Scientist: The target is a phage tail protein, with this sequence: MATYPWLPDWYDVQGFPFAEGAVRALLEPLFPTNVDGAVEVVNQLPDAVLDTGWFGRILFIARFGGAGDIRKDQAAMQIAAITNSPTDSQVLTGFVRDVLVCVDDPIEVELEDGRAATITAVSEMTGPEEIPGLEYDERIVPSTFLFTFDNPLSTPDYSDHLGI

The starting design is an 86-residue minibinder: SVSRRSVLKFMLFFARFMAKLERKTGLDLSKKSEKYLKKLAEEFPDGVSKEDANKFKEEVLDDLRKKVPEEDVEEFLKGFNKYLGQ

The two are predicted to dock like this:
Amino acid sequence: MATYPWLPDWYDVQGFPFAEGAVRALLEPLFPTNVDGAVEVVNQLPDAVLDTGWFGRILFIARFGGAGDIRKDQAAMQIAAITNSPTDSQVLTGFVRDVLVCVDDPIEVELEDGRAATITAVSEMTGPEEIPGLEYDERIVPSTFLFTFDNPLSTPDYSDHLGI
Amino acid sequence: SVSRRSVLKFMLFFARFMAKLERKTGLDLSKKSEKYLKKLAEEFPDGVSKEDANKFKEEVLDDLRKKVPEEDVEEFLKGFNKYLGQ
Repeated sequence: MATYPWLPDWYDVQGFPFAEGAVRALLEPLFPTNVDGAVEVVNQLPDAVLDTGWFGRILFIARFGGAGDIRKDQAAMQIAAITNSPTDSQVLTGFVRDVLVCVDDPIEVELEDGRAATITAVSEMTGPEEIPGLEYDERIVPSTFLFTFDNPLSTPDYSDHLGI
Repeated sequence: SVSRRSVLKFMLFFARFMAKLERKTGLDLSKKSEKYLKKLAEEFPDGVSKEDANKFKEEVLDDLRKKVPEEDVEEFLKGFNKYLGQ
């Protein structure tokens, strides 16, 4: 039985790139792991942040919008620094911005499942000031970027199933 | 000299290169990767001279040459030359 029996059995649930995972794969290797309070790059907030308050340093990545076609996906991504210090959060956000505005060549990243995703463009944009589920806190510093991805050439052609 | 922008581009490349190399070889390169990324961030905040870029290159090469395949050393040199070579 298919993992999602409520979907057609011909649908490839992994046919599109995972945009948040690709951005994580781009940024996570930049951060040291052998320090106290090492930056954790995540696409789901840990329960402790949601329930008990701030600890450590978190770079939270969430897609909130975008557009796509058969060859490209444009993902509007909120990237938020969450730390126990407003100054640390602003510094972390500044580092991320400085790195991302340098992207002017296509960058291939490897996802955990072995697929490659290609980031072809990054631009900064205005976006949400808030993170759903969190109240305002000056220790949360969001920023917003539009990421353009090439879809893989192996994207399935479902036209036979749509009936012309 | 080499600009801060080019240093940041190299840091993006280098972080991915070291992570990929660690997965490929099974070697624990995390401390070396962190050492080198910290050095790039702290010693070259406004850019880097050709001399200092070459010193960095030779330090990395000293760590890699006897531990990883030559093809991976060549990949490092390509990235170095692209962003930090002049």

Where do the two meet?

Colleague: The target offers a largely hydrophobic helical patch that includes L26, P29, L30, F95, V99 and C102. Around it lie a loop running from P32 to V35 and the acidic residues D98, D104, D105 and E110. The binder lays helix 1 across the patch and helix 2 beside that loop, while its R5, K9, R23 and K82 form salt bridges to the acidic rim. All the structures and shifts in binding here are computed predictions, not experimental observations.

Scientist: What does the binder change A15R do?

Colleague: A15, in helix 1, rests against the target's P29 and L30. Arginine there is predicted to weaken binding. The mutant cannot be placed reliably on the target, probably because a long, charged side chain fits poorly in a nonpolar spot occupied by a methyl group.

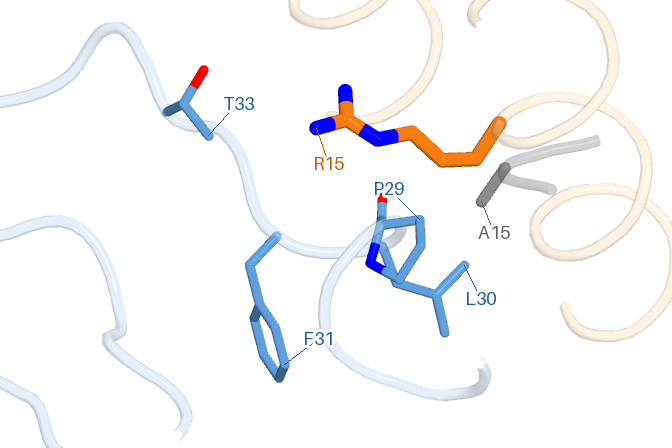
A15R is shown near target P29, L30, F31 and T33, with the old side chain gray, the new one orange and target residues blue. These views use one predicted model apiece and draw its polar contacts as dashes; a bond that most other predictions lack is treated as absent in the text.

Scientist: And E34K, on the starting design?

Colleague: E34, in helix 2, touches the target's P32 and N34 and hydrogen-bonds to T33 and N34. This mutant is expected to be a weaker binder. Its position on the target is uncertain, but lysine is long and cannot accept hydrogen bonds as glutamate does, so it may suit the loop poorly.

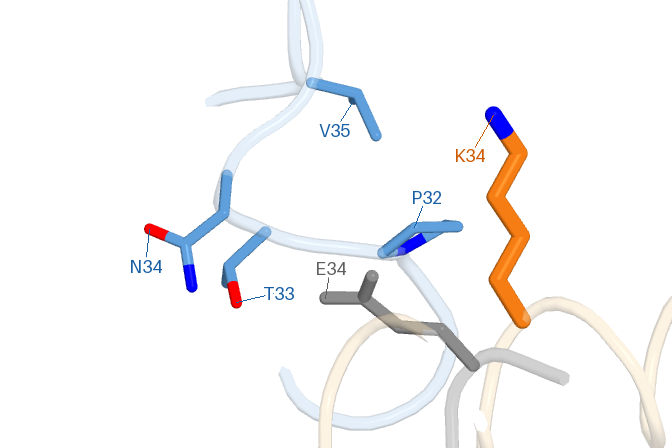
E34K is shown beside target P32, T33, N34 and V35.

Scientist: What about K9N together with A15K?

Colleague: The binder's K9 lies against target C102 and forms a salt bridge with D104, while A15 meets P29 and L30. The pair is predicted to diminish binding, and no dependable complex emerges. Losing the salt bridge, crowding position 15 or both could be responsible.

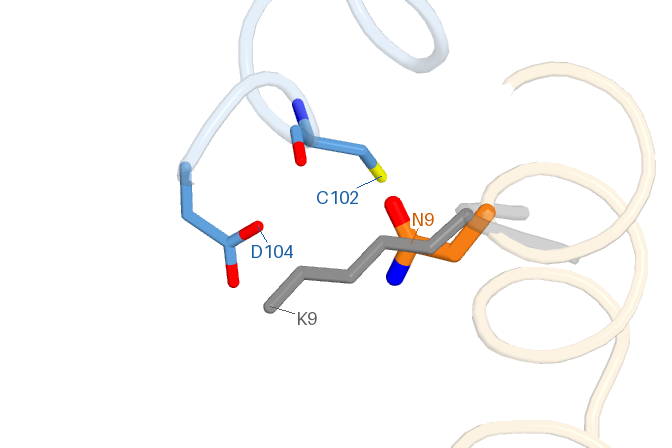
K9N is shown with target C102 and D104.

Scientist: How does A41L fare?

Colleague: A41, in helix 2, makes no lasting contact with the target. Leucine is predicted to strengthen binding, so this mutant becomes the running best. L41 reaches the target's F95, and the gain likely comes from covering part of that aromatic ring with a hydrophobic side chain where alanine falls short.

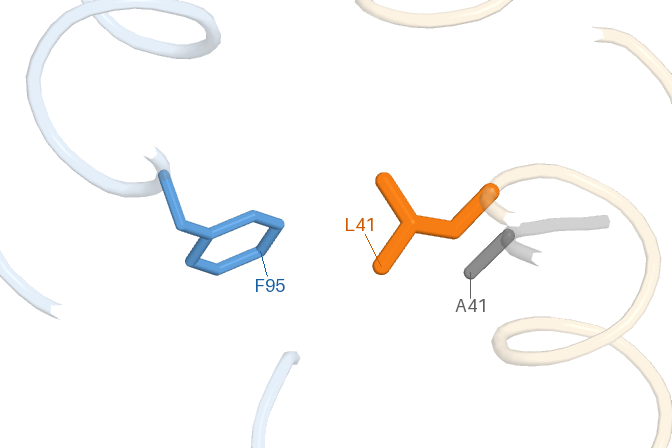
A41L is shown with target F95.

Scientist: With L41 in place, what does E34A do?

Colleague: It removes the glutamate that touches target P32 and hydrogen-bonds to T33 and N34. The change is predicted to boost binding greatly, and it is kept. A34 touches only P32, but elsewhere the binder's M11 now meets F95, its R16 meets P29, and its S30 bonds to the backbone of T33. R16 gives up a hydrogen bond to the target's E108 backbone. Since lysine fares poorly here, small size seems to matter more than shedding the negative charge, perhaps by letting both helices settle onto the target.

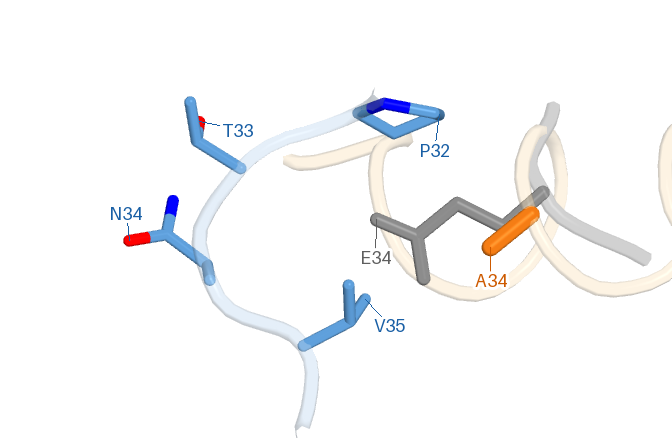
E34A is shown beside target P32, T33, N34 and V35.

Scientist: What happens when D28Q is added?

Colleague: D28, in a binder loop, only grazes the target's N34. The mutant is expected to be a much weaker binder. Q28 has no stable target contact, and the new contacts of binder M11, R16 and S30 disappear. Aspartate may help shape the loop that positions the helices, though its own target contact hardly explains so large an effect.

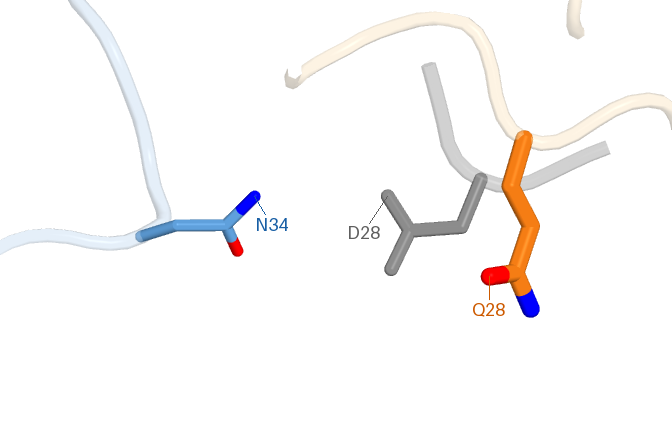
D28Q is shown near target N34.

Scientist: And K9F with S33L?

Colleague: In the running best, K9 contacts target C102 and D104, and S33 in helix 2 sits against target P32. Together the changes are predicted to weaken binding sharply, leaving no trustworthy arrangement of the two proteins. Phenylalanine cannot form the salt bridge and leucine may crowd the proline, but their effects cannot be separated.

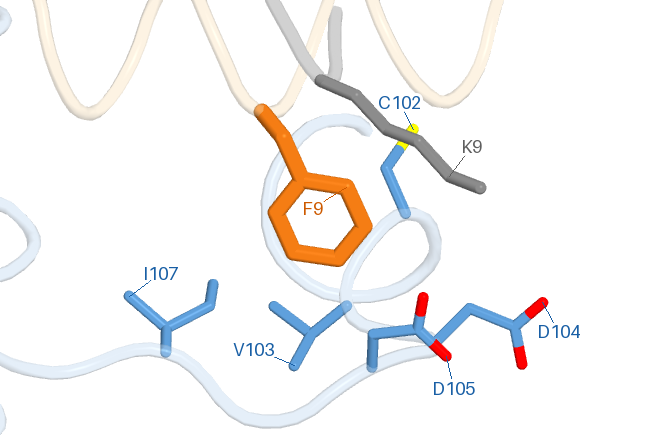
K9F is shown with target C102, V103, D104, D105 and I107.

Scientist: What does M11F give?

Colleague: M11, in helix 1, leans on the target's F95. Phenylalanine is predicted to diminish binding greatly. The binder has no well-defined placement afterward, which suggests that a rigid ring cannot fit where flexible methionine does, even though both are hydrophobic.

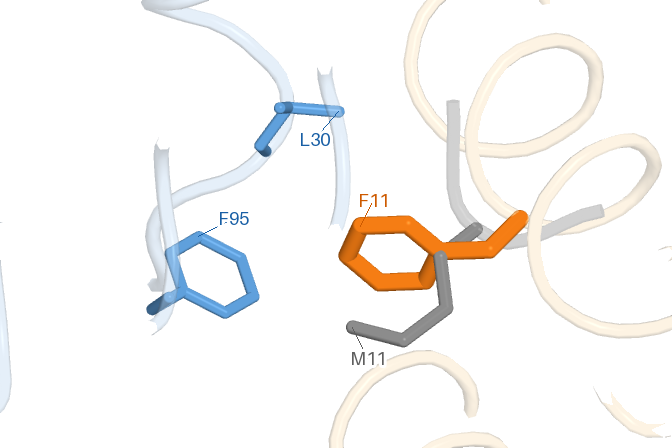
M11F is shown with target L30 and F95.

Scientist: And M11R at the same position?

Colleague: This also replaces the methionine against target F95, and a far weaker binder is expected. Again the complex is uncertain. Arginine is flexible, but it would probably bring a charge into nonpolar surroundings, where giving up water is costly.

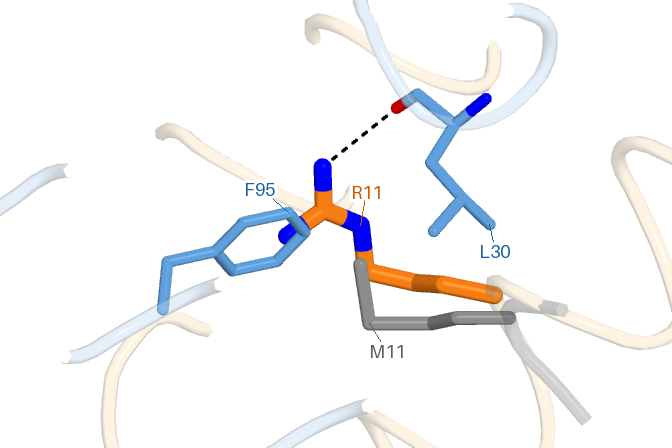
M11R is shown with target L30 and F95.

Scientist: How about A15V?

Colleague: Valine adds two methyl groups to the alanine facing target P29 and L30. That is predicted to weaken binding severely, with no reliable fit to the target. Valine is uncharged, so taken with A15R this points to a lack of room. Its branching near the backbone also suits a helix less well.

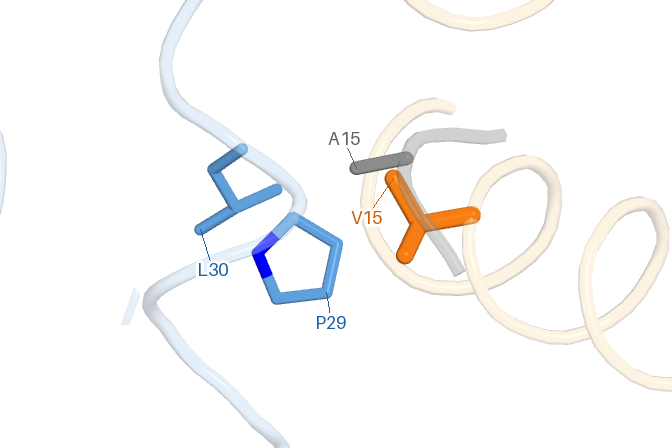
A15V is shown with target P29 and L30.

Scientist: What do R5K and L8Y do together?

Colleague: Both are in helix 1. R5 touches target C102, pairs with D104 and hydrogen-bonds to the V101 backbone, while L8 lies on target D98 and C102. The mutant is expected to be a stronger binder and becomes the running best. K5 retains the C102 contact and the salt bridge, though not the backbone bond, and Y8 adds target V99 to leucine's contacts. The ring's broader coverage is a plausible reason, but neither change appears alone, so neither can take the credit.

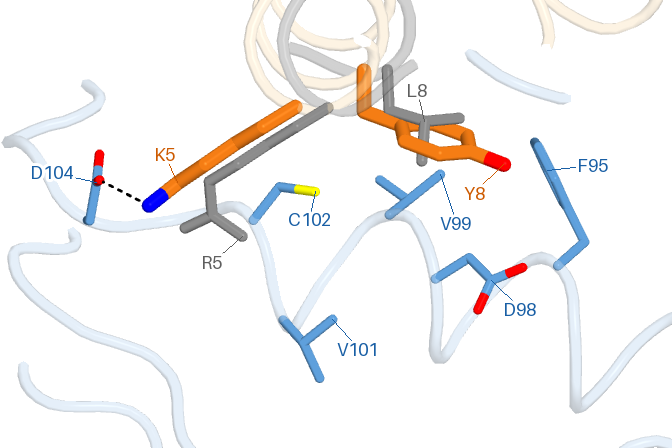
L8Y and R5K are shown with target F95, D98, V99, V101, C102 and D104.

Scientist: Building on that, what about S30N?

Colleague: S30, in helix 2, hydrogen-bonds to the backbone of target T33. Asparagine is predicted to diminish binding. N30 keeps that bond and adds further hydrogen bonding and packing with T33, yet binder M11, R16 and L37 lose touch with F95, P29 and P32, respectively. The larger side chain may shift the binder, gaining local polar contacts at the cost of packing elsewhere.

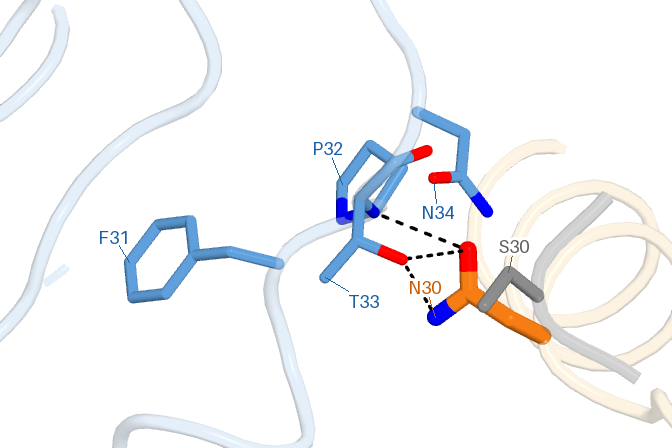
S30N is shown beside target F31, P32, T33 and N34.

Scientist: What is the effect of M11I?

Colleague: In the running best, M11 still rests on target F95. Isoleucine is predicted to weaken binding greatly. I11 misses F95 and only brushes target L30. The binder's R4 gains a salt bridge to D98, but its R16, S30 and L37 lose their contacts with P29, T33 and L30, respectively. The replacements at position 11 together suggest a need for a long, unbranched, nonpolar side chain.

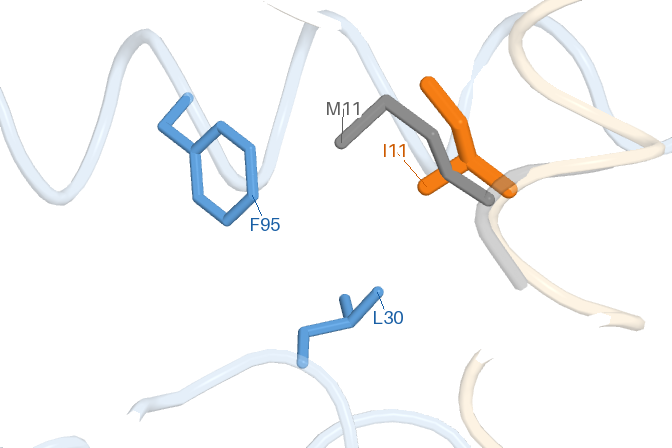
M11I is shown with target L30 and F95.

Scientist: And R23K?

Colleague: R23, in helix 1, forms a salt bridge with the target's E110. Predicted binding is essentially unchanged, and the running best keeps arginine. K23 makes no persistent target contact, so that bridge probably contributes little, as is common for ion pairs exposed to water.

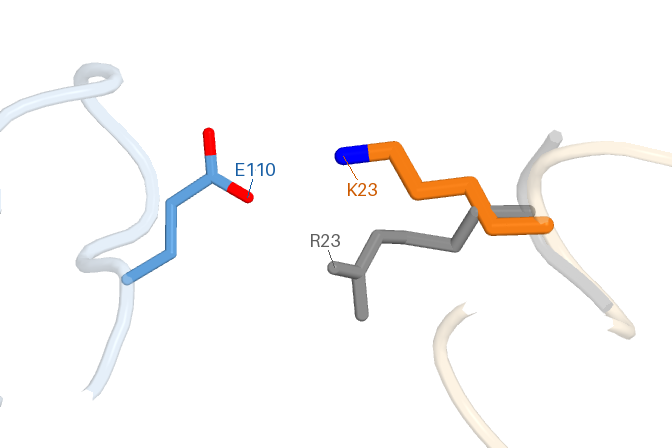
R23K is shown with target E110.

Scientist: What does K32L do?

Colleague: The binder's K32, in helix 2, has no regular partner on the target. With leucine there, a weaker binder is expected. L32 finds no partner either. Binder R4 gains a salt bridge to D98, while binder R16, S30 and L37 lose contacts with P29, T33 and P32, respectively. The effect seems indirect, and the contacts do not reveal its cause.

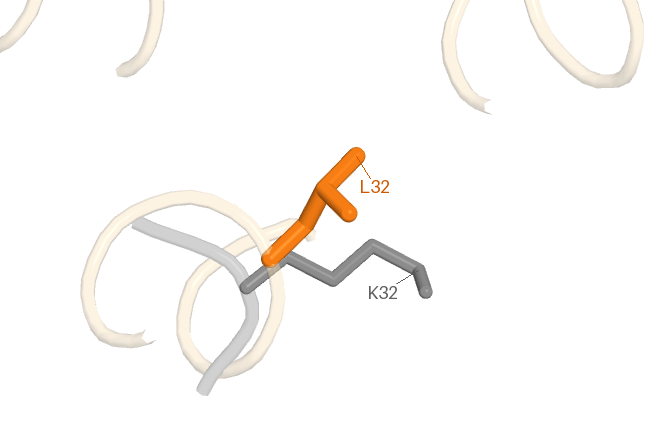
K32L is shown with no target residue close enough to be drawn.

Scientist: And R23K combined with S30N?

Colleague: These replace the arginine paired with target E110 and the serine bonded to the T33 backbone. The combination is predicted to diminish binding. K23 loses the bridge, and N30 engages target T33 and the N34 backbone, while binder M11, R16 and L37 lose the same contacts as with S30N alone. Given the single mutants, S30N is the likely cause.

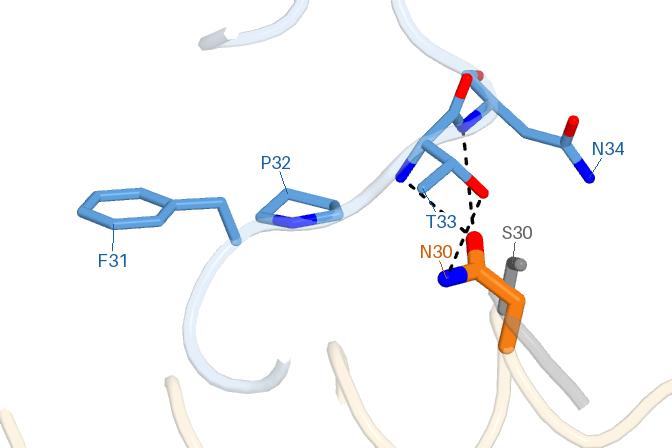
S30N is shown beside target F31, P32, T33 and N34.

Scientist: Which design comes out best overall?

Colleague: The one carrying R5K, L8Y, E34A and A41L. It is expected to be a much stronger binder than the start, and its interface is predicted with confidence. Its sequence is: SVSRKSVYKFMLFFARFMAKLERKTGLDLSKKSAKYLKKLLEEFPDGVSKEDANKFKEEVLDDLRKKVPEEDVEEFLKGFNKYLGQ

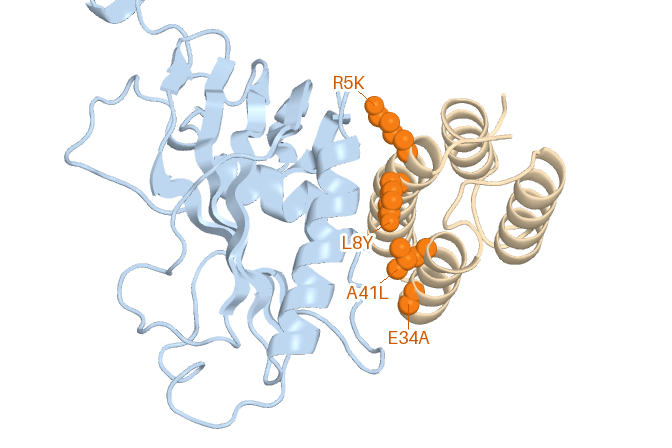
The whole final complex is shown with the target pale blue, the binder pale orange and the side chains that differ from the start as orange spheres.

Scientist: So what does this target want from a binder?

Colleague: The predictions favor closely fitted hydrophobic packing. On binder helix 1, that means tyrosine at 8 over target D98, V99 and C102, methionine at 11 against F95, leucine at 12 on L26, L30 and V99, and alanines at 15 and 19 against P29. On helix 2, they favor leucine at 37 on target L30 and P32, leucine at 41 reaching F95, and small residues at 30, 33 and 34 along the target's loop. Lysines at binder positions 5, 9 and 82 complement the target's D104 and D105, while the salt bridge from position 23 appears dispensable.

The predictions argue against enlarging the binder's A15 or S30, placing a long charged residue at 34, or trading M11 for an aromatic, branched or charged side chain. They also favor keeping its D28 and K32, despite their having little or no contact with the target. Extra hydrogen bonds to the target's loop appear to be a poor trade when they cost packing on P29 and F95.